# Tuning an antibody Fv against an integrase

The target is an integrase from Planctomycetota, possibly a single domain of it: MKKHEWREKTEDGGVRLVTATRHAGKWALQSRLKSEMEWTKFPTIPLEDLEALREVIWNKYQRSRVPHGHVLEIDQLIERAKN

The starting Fv, numbered sequentially along each chain: VH: QVQLVQSGGGLVQPGGSLRVSCAASGFTSSISYMDWVRQAPGKGFEWVGRSRNTPFRDTTEYAASVRGRFTISRHTSEDLLYLELNTVKTEDTAVYFCARLQIYIDPLGNVSFALDIWGQGTMVTVSS VL: DIQMTQSPSSVSASVGDRVIITCRASQGIGSYLAWYQQKPGRAPRLLIYDASRLQSGVPSRFSGRGSGTEFTLTINSLQPEDFATYYCQQLAQPPFTFGGGTKVEIK

Co-folded model of the target and the binder:
Amino acid sequence: MKKHEWREKTEDGGVRLVTATRHAGKWALQSRLKSEMEWTKFPTIPLEDLEALREVIWNKYQRSRVPHGHVLEIDQLIERAKN
Amino acid sequence: QVQLVQSGGGLVQPGGSLRVSCAASGFTSSISYMDWVRQAPGKGFEWVGRSRNTPFRDTTEYAASVRGRFTISRHTSEDLLYLELNTVKTEDTAVYFCARLQIYIDPLGNVSFALDIWGQGTMVTVSS
Amino acid sequence: DIQMTQSPSSVSASVGDRVIITCRASQGIGSYLAWYQQKPGRAPRLLIYDASRLQSGVPSRFSGRGSGTEFTLTINSLQPEDFATYYCQQLAQPPFTFGGGTKVEIK
């Protein structure tokens, strides 16, 4: 239901827009370069994006904007991605 | 035969310091999430803090009542958890438990969790 | 902080009785709730996690229900070994607070 959004600078000087959503306990991520129209969806979220998401979710958890359960879900996804 | 075995504790004067230890036994891998929870004599429970064995920043969290006075740390082996009680007060008198936060993943990938294994408890008495 | 209000504080019941224990959260906690049993001088034992899921090795006479702010633990057909104090804990937000406990006494 909730969206989590952030921006990243690319090595080429561009901007990558990232959106993560959680629905029914499942996390989904999509990204787009600011210069492009089409979003790329990730059926399996890449480790680097999970780590970025973890930082976003941790900060929101510290502000009581998300429950600790969401941090744990992301931590579990990160552990799976490393294996 | 997984279990948490605690040691340390005892009598300490107000303002003093004490360490309580918690050792994992029968585990095949390091424990990722561990809590300290205390129970004052004849009372209910108070969550004290959480330690995470993860590569991220902020590996520990504390209840406000102990923040700045208590420290949770882990031995490099990750099988041994410490609670250091500093600048103790009479209201810190309690049985201190360490407990594992077990993560449950069902076949659909849904995540849930609870404190499933508890140490036997260690009495800390703060008295003049 | 999320306050957990547990009721009743005590109950006297006979073997075979149905016992219902209630926990109420001061704000929504989803299903992030666990139930524990504690006997005197012992560490707590996990009974229920995620509000309604039975921990392995726990008798099926124990069941949990609820979500959001109101939760119940039910003991169907109370047994002599169920004489204990029961606690809920919310696991949504730190501090991960416990209810005040319900002492179940066998008549």
């Amino acid at each position: 239901m909730k969206k989590h959004e952030w921006r990243e600078k690319t090595e080429d000087g561009g901007v990558r827009l990232v959106t993560a959503t959680r629905h029914a306990g499942k996390w989904a991520l999509q990204s787009r370069l600011k210069s492009e129209m089409e979003w790329t969806k990730f059926p399996t979220i890449p480790l680097e994006d999970l780590e970025a998401l973890r930082e976003v979710i941790w900060n929101k958890y510290q502000r009581s904007r998300v429950p600790h359960g969401h941090v744990l879900e992301i931590d579990q996804l990160i552990e799976r991605a490393k294996n | 035969q997984v279990q948490l075995v605690q040691s340390g504790g005892g009598l300490v004067q107000p303002g003093g310091s004490l360490r309580v230890s918690c050792a994992a036994s029968g585990f095949t891998s390091s424990i990722s999430y561990m809590d300290w929870v205390r129970q004052a004599p004849g009372k209910g429970f108070e969550w004290v803090g959480r330690s995470r064995n993860t590569p991220f920043r902020d590996t520990t969290e504390y209840a406000a009542s102990v923040r700045g006075r208590f420290t949770i740390s882990r031995h490099t082996s990750e099988d041994l958890l410490y609670l250091e009680l500093n600048t103790v007060k009479t209201e810190d008198t309690a049985v201190y438990f360490c407990a594992r936060l077990q993560i449950y993943i069902d076949p659909l990938g849904n995540v849930s969790f609870a404190l499933d294994i508890w140490g036997q408890g260690t009495m800390v008495t703060v008295s003049s | 902080d999320i306050q957990m209000t547990q009721s009743p504080s005590s109950v006297s019941a006979s073997v075979g009785d149905r016992v219902i224990i209630t926990c109420r959260a001061s704000q929504g906690i989803g299903s992030y709730l666990a139930w524990y049993q504690q006997k005197p001088g012992r560490a707590p034992r996990l009974l229920i996690y995620d509000a309604s899921r039975l921990q392995s090795g726990v008798p099926s006479r124990f069941s949990g229900r609820g979500s959001g702010t109101e939760f119940t633990l039910t003991i169907n057909s109370l047994q002599p070994e169920d004489f204990a104090t029961y606690y809920c804990q919310q696991l949504a937000q730190p501090p991960f607070t416990f209810g005040g406990g319900t002492k179940v006494e066998i008549k």

All structures and binding effects described here come from prediction, not from experiment.

## Heavy and light loops around target His68

Problem: Starting from this design as the reference, what happens on changing heavy Tyr33 to Gln in CDR-H1 and light Gly30 to Glu in CDR-L1?

Solution: Predicted affinity increases. Gln33 gives up the tyrosine's packing on target Leu72 and hydrogen bond to Asp75, while Glu30 hydrogen-bonds to target His70, which glycine could not reach. Heavy Ile105 also settles against target Gln76. The new contacts may outweigh the lost ones, and this mutant becomes the reference.

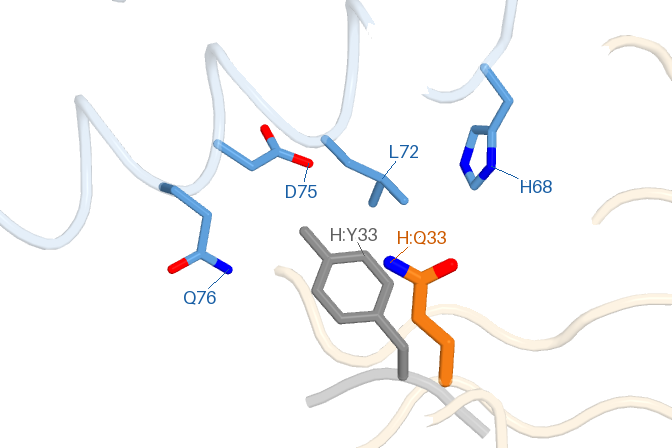
Heavy Tyr33 to Gln near target His68, Leu72 and Asp75, with the old side chain gray, the new one orange and target residues blue. Each close-up shows one of several predicted models, with close polar atoms joined by dashes; the description keeps to bonds found in a majority of the models.

Problem: What follows from heavy Arg57 to Asn in CDR-H2 with light Pro94 to Leu in CDR-L3?

Solution: Predicted binding is greatly reduced. In the reference, Arg57 forms a salt bridge with target Glu55 and Pro94 rests on target Tyr61. The mutant has no reliable modelled placement, so neither loss can be singled out.

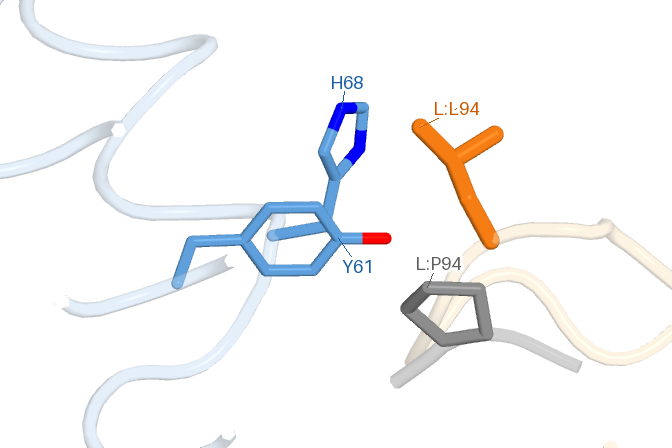
Light Pro94 to Leu near target Tyr61 and His68.

Problem: How does heavy Phe56 to Leu in CDR-H2 fare alongside light Glu30 to Gly?

Solution: The pair is predicted to weaken binding. Phe56 lies against target Arg54 and Ile78, whereas the smaller leucine meets Glu51 and Arg54. Restoring glycine removes the bond to target His70. Either loss could matter.

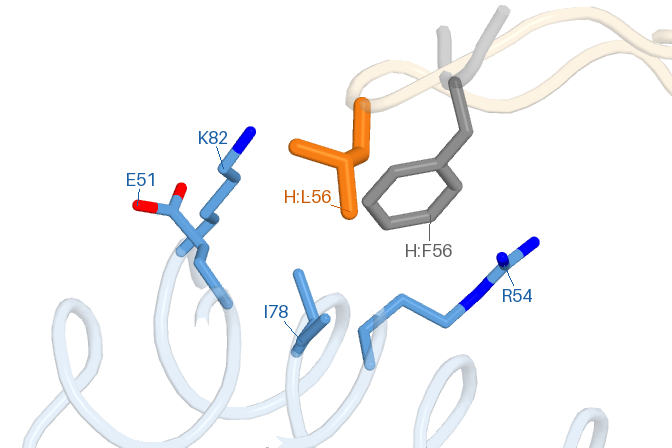
Heavy Phe56 to Leu near target Glu51, Arg54 and Ile78, with the old binder laid onto the new pose.

Problem: What about light Glu30 to Asp with light Ala92 to Gly in CDR-L3?

Solution: This is expected to be a much weaker binder, and its pose is uncertain. A shorter acid might miss target His70, and glycine might loosen the backbone through which Ala92 hydrogen-bonds to target His68.

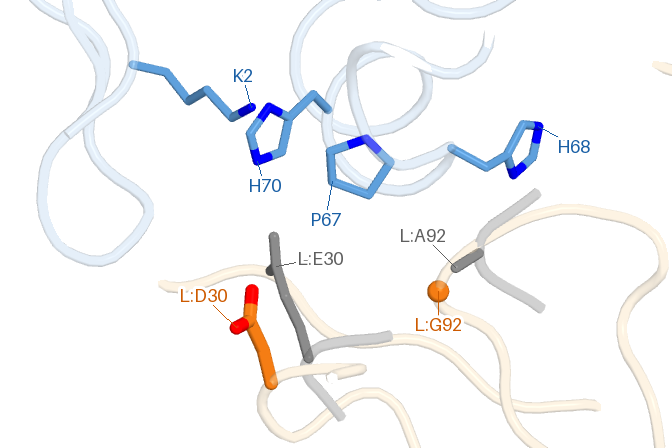
Light Ala92 to Gly and Glu30 to Asp near target Pro67, His68 and His70.

Problem: What is the effect of heavy Arg52 to Ile and heavy Asp58 to Glu, both in CDR-H2?

Solution: Together they are predicted to strengthen binding. Arg52 had contacted target Trp58 and His68, and Asp58 had bonded to target Arg54 and Trp58. Ile52 only grazes Trp58, and Glu58 has no lasting partner. However, heavy Phe56 now also covers target Asp75 and Glu79, so the loop may seat better, despite bringing heavy Arg57 near the like-charged target Arg54. Both changes pass into the new reference.

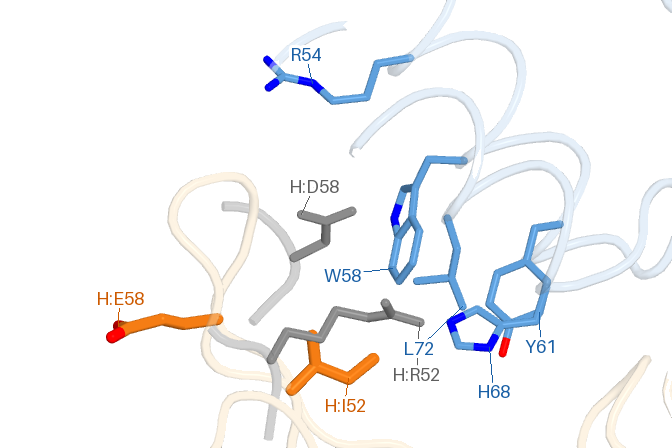
Heavy Arg52 to Ile and Asp58 to Glu near target Arg54, Trp58 and His68.

## The heavy loops and their light-chain neighbours

Problem: Does it matter if heavy Ile31 goes to Leu in CDR-H1 and heavy Ile103 to Leu in CDR-H3?

Solution: Predicted affinity decreases. Position 31 has no persistent target contact with either residue, and position 103 brushes target Leu72 with both. The contacts do not explain the drop.

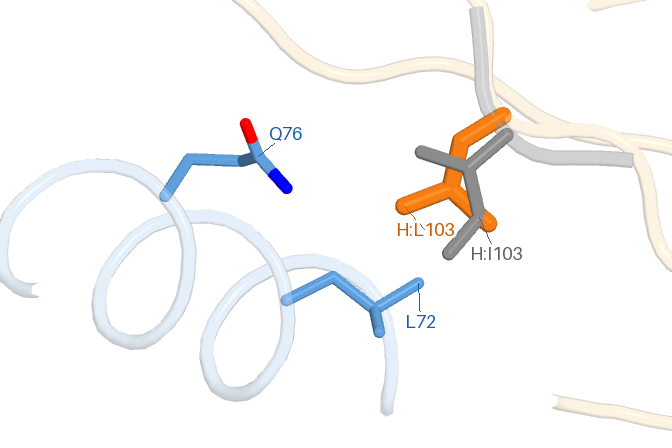
Heavy Ile103 to Leu near target Leu72 and Gln76.

Problem: What comes of heavy Phe56 to Tyr with light Tyr32 to Val in CDR-L1?

Solution: Predicted binding falls sharply, and no dependable pose emerges. Phe56 packs against target Arg54, Asp75, Ile78 and Glu79, where an added hydroxyl might not fit. Valine may be too short to replace the Tyr32 ring on target Pro67 and Gly69.

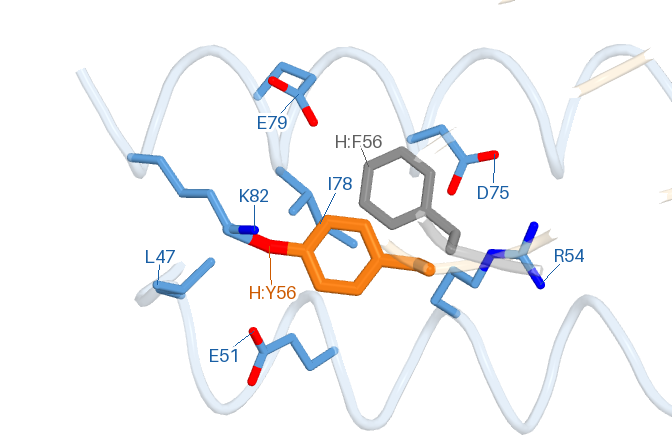
Heavy Phe56 to Tyr near target Arg54, Asp75, Ile78 and Glu79.

Problem: How do heavy Arg57 to Tyr and light Ala92 to Met compare with the reference?

Solution: They are predicted to be very harmful. Position 57 moves from target Trp58 to Arg54 and Ile78, while heavy Phe56 leaves Arg54 and Asp75 and reaches Lys82. Met92 keeps the backbone bond to target His68 and adds Pro67. The extra bulk may displace better packing.

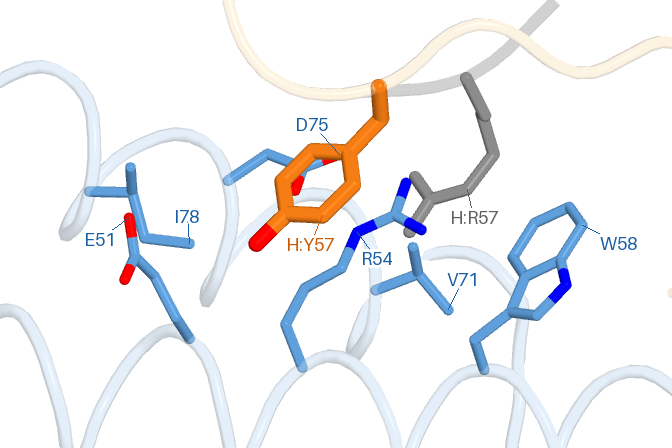
Heavy Arg57 to Tyr near target Arg54, Trp58 and Ile78.

Problem: Within CDR-H3, what do heavy Gly109 to Lys and heavy Phe113 to Gln do?

Solution: Predicted binding is reduced. Gln113 retains target Leu72 and hydrogen-bonds to His68, but loses the ring's contact with Gly69. Position 109 merely skims the target, at Arg80 before and Gly25 after. Heavy Phe56 loses much of its packing, which the new bond may not repay.

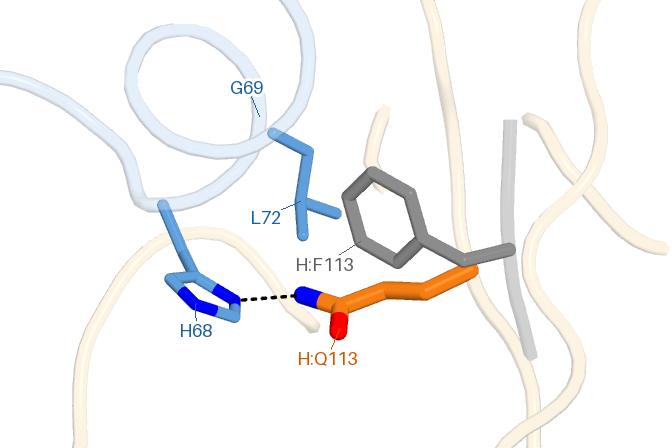
Heavy Phe113 to Gln near target His68, Gly69 and Leu72.

Problem: What if heavy Arg57 to Asn is paired with light Ala92 to Ile?

Solution: Predicted affinity decreases steeply, with no trustworthy pose. Asparagine removes a positive charge near target Arg54 but may cover Trp58 poorly. Branched isoleucine may strain the backbone that bonds to target His68.

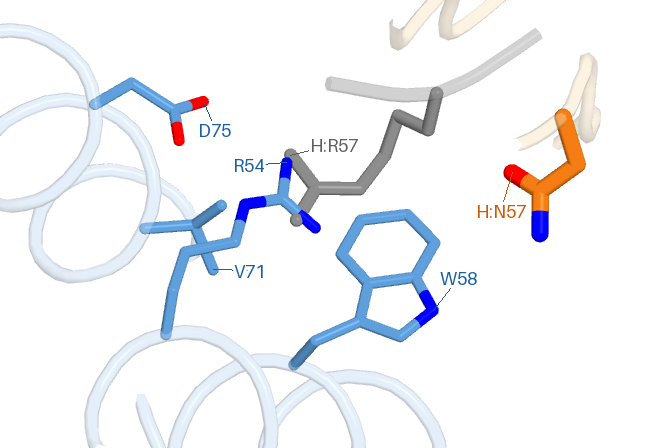
Heavy Arg57 to Asn near target Arg54 and Trp58.

## The light loops and CDR-H2

Problem: Where do heavy Gly109 to Glu and light Ala92 to Val lead?

Solution: The mutant is expected to be a weaker binder. Glu109 gains a salt bridge to target Arg80, and Val92 adds packing on Pro67 while keeping the His68 bond. Yet light Glu30 loses both its salt bridge to target Arg22 and its bond to His70, and light Gln93 comes off Ser64. These indirect losses may outweigh the gains.

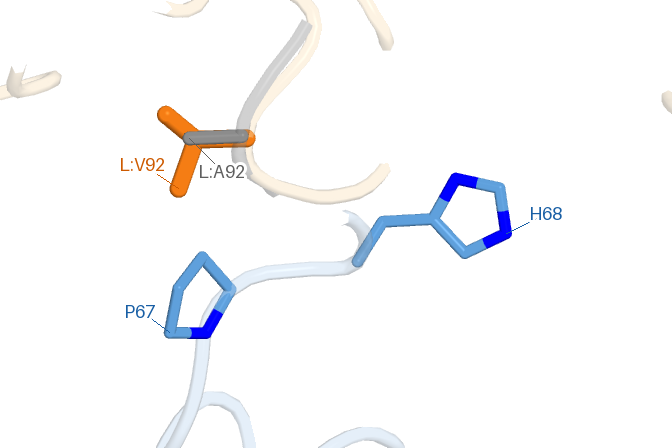
Light Ala92 to Val near target Pro67 and His68.

Problem: What results from light Glu30 to Phe with light Pro94 to Ala?

Solution: The changes are predicted to weaken binding greatly, and the pose is unresolved. Phenylalanine cannot reproduce the acid's bonds to target Arg22 and His70, and alanine lacks the proline ring that meets target Tyr61.

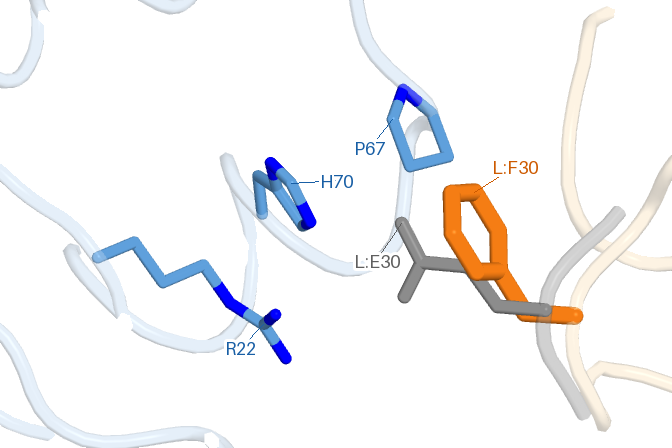
Light Glu30 to Phe near target Arg22 and His70.

Problem: And heavy Ile103 to Val with light Pro94 to Asp?

Solution: Predicted binding is severely reduced, without a credible placement. Ile103 has only a glancing contact with target Leu72 to lose. A charge in place of proline against target Tyr61 is a plausible culprit, though it is not tested alone.

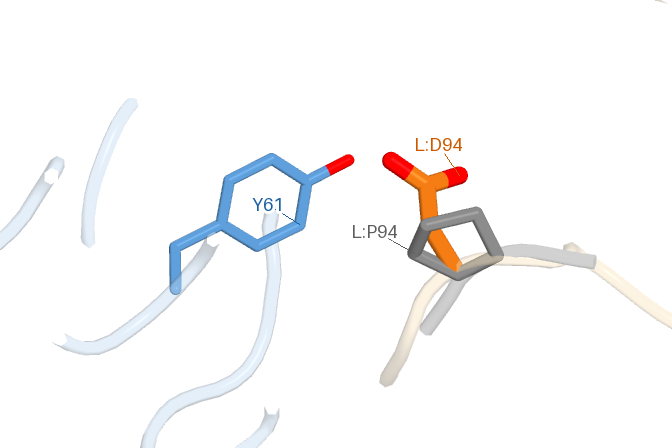
Light Pro94 to Asp near target Tyr61, with the mutant laid onto the earlier design's pose.

Problem: How do heavy Arg57 to Ile and light Pro94 to Phe perform?

Solution: Predicted binding is essentially unchanged. Ile57 keeps the packing on target Trp58 without the repulsion from Arg54, and Phe94 lies on target Tyr61 and reaches Gln62. Both may be adequate substitutes, or their effects may cancel. The reference stays as it is.

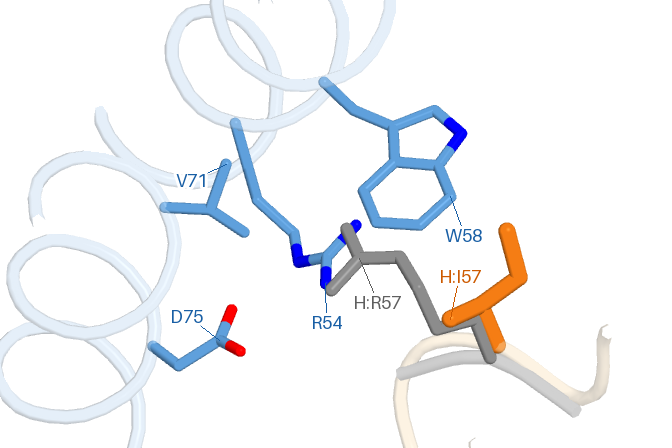
Heavy Arg57 to Ile near target Arg54 and Trp58.

Problem: What do heavy Arg50 to Ser and heavy Ile52 to His, both in CDR-H2, bring?

Solution: The combination is predicted to be harmful. Arg50's hydrogen bond to target His68 disappears, presumably because serine is too short, and His52 loses even the faint contact with Trp58. Heavy Phe56 also comes away from target Arg54, Asp75 and Glu79.

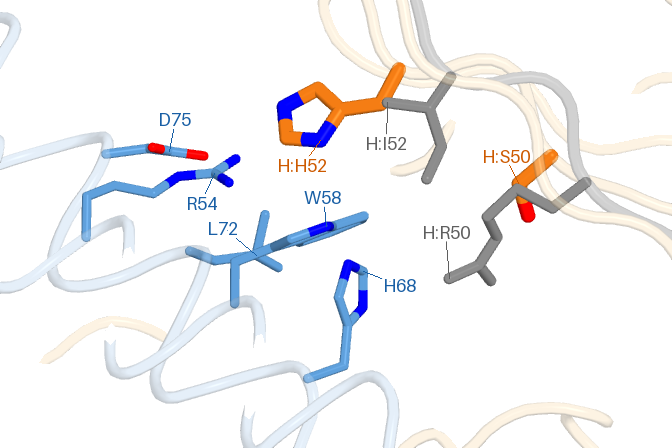
Heavy Ile52 to His and Arg50 to Ser near target Trp58 and His68.

Problem: In CDR-L3, what follows light Leu91 to Ser and light Ala92 to Trp?

Solution: Predicted affinity decreases markedly. Position 91 hardly meets target His68 either way. Trp92 preserves the backbone bond and adds packing on target Pro67, but heavy Phe56 slips from Arg54, Asp75 and Ile78 toward Lys82. Bulk at 92 may shift the whole Fv.

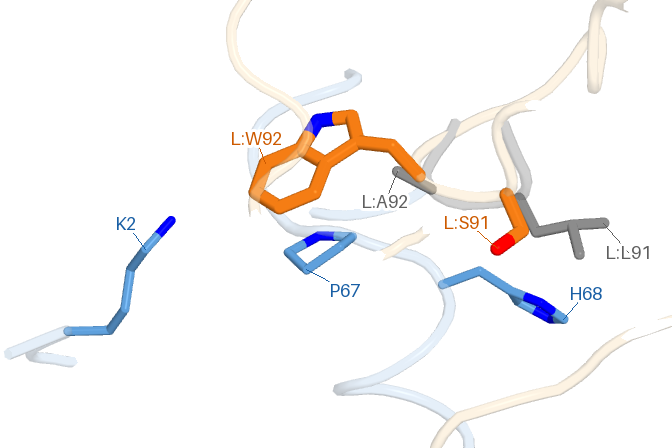
Light Ala92 to Trp and Leu91 to Ser near target Pro67 and His68.

Problem: What happens with heavy Ile52 to Ser and light Tyr32 to Trp?

Solution: A far weaker binder is expected. Trp32 keeps target Pro67 and Gly69 and adds His70, while Ser52 no longer reaches Trp58 and heavy Phe56 loses Glu79. Such modest differences do not account for so large a fall.

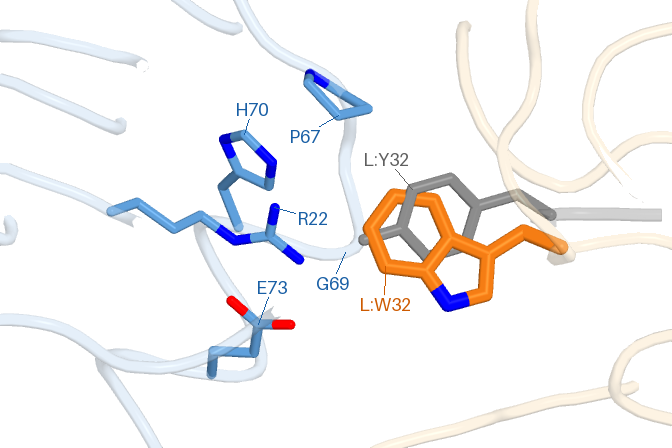
Light Tyr32 to Trp near target Pro67, Gly69 and His70.

Problem: How does heavy Phe56 to Arg fare with light Pro94 to Trp?

Solution: Predicted binding is reduced drastically, and the pose cannot be trusted. Arginine might pair with target Asp75 or Glu79, but it replaces a packed ring with a positive charge beside Arg54. Tryptophan may be too large for proline's place against target Tyr61.

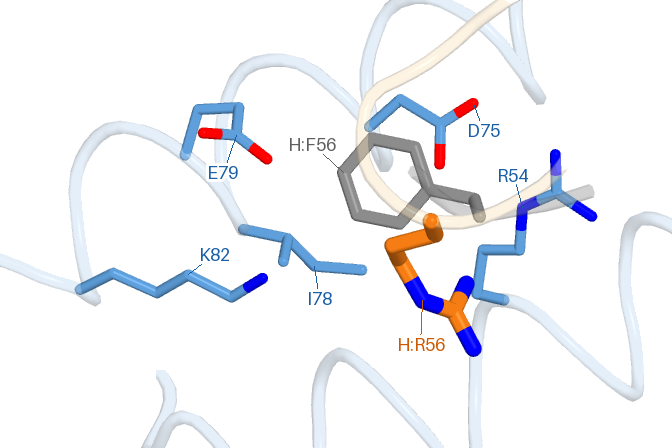
Heavy Phe56 to Arg near target Arg54, Asp75, Ile78 and Glu79.

## The interface as a whole

The best design carries heavy Tyr33 to Gln, Arg52 to Ile and Asp58 to Glu, plus light Gly30 to Glu: VH: QVQLVQSGGGLVQPGGSLRVSCAASGFTSSISQMDWVRQAPGKGFEWVGRSINTPFRETTEYAASVRGRFTISRHTSEDLLYLELNTVKTEDTAVYFCARLQIYIDPLGNVSFALDIWGQGTMVTVSS VL: DIQMTQSPSSVSASVGDRVIITCRASQGIESYLAWYQQKPGRAPRLLIYDASRLQSGVPSRFSGRGSGTEFTLTINSLQPEDFATYYCQQLAQPPFTFGGGTKVEIK

Its interface is confidently modelled, and its predicted binding is much improved over the start.

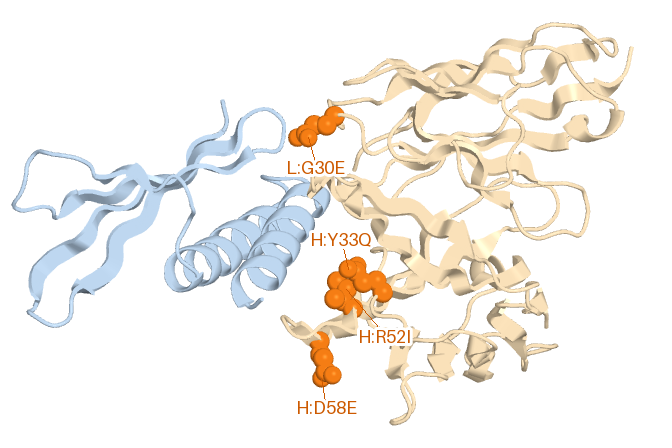
The final complex, with the target pale blue, the binder pale orange and side chains that differ from the start as orange spheres.

Because every mutant combines two changes, preferences at single positions are inferences. On the heavy chain, the predictions favor phenylalanine at 56, spread over target Arg54, Asp75, Ile78 and Glu79, and a side chain at 57 that packs on Trp58, such as arginine or isoleucine. They favor keeping Arg50 to bond with target His68, and nonpolar Ile105, Val111 and Phe113 along the helix from target Gly69 to Gln76.

On the light chain, they favor glutamate at 30 for target Arg22 and His70, tyrosine at 32 over Pro67 and Gly69, and a small alanine at 92, whose backbone bonds to His68. Position 94 suits proline, or possibly phenylalanine, against target Tyr61, which heavy Glu61 also hydrogen-bonds.

The predictions argue against enlarging light 92, removing the light 30 glutamate, or disturbing heavy Phe56. A new contact is a poor guide on its own, since several mutants gain one while losing established contacts elsewhere.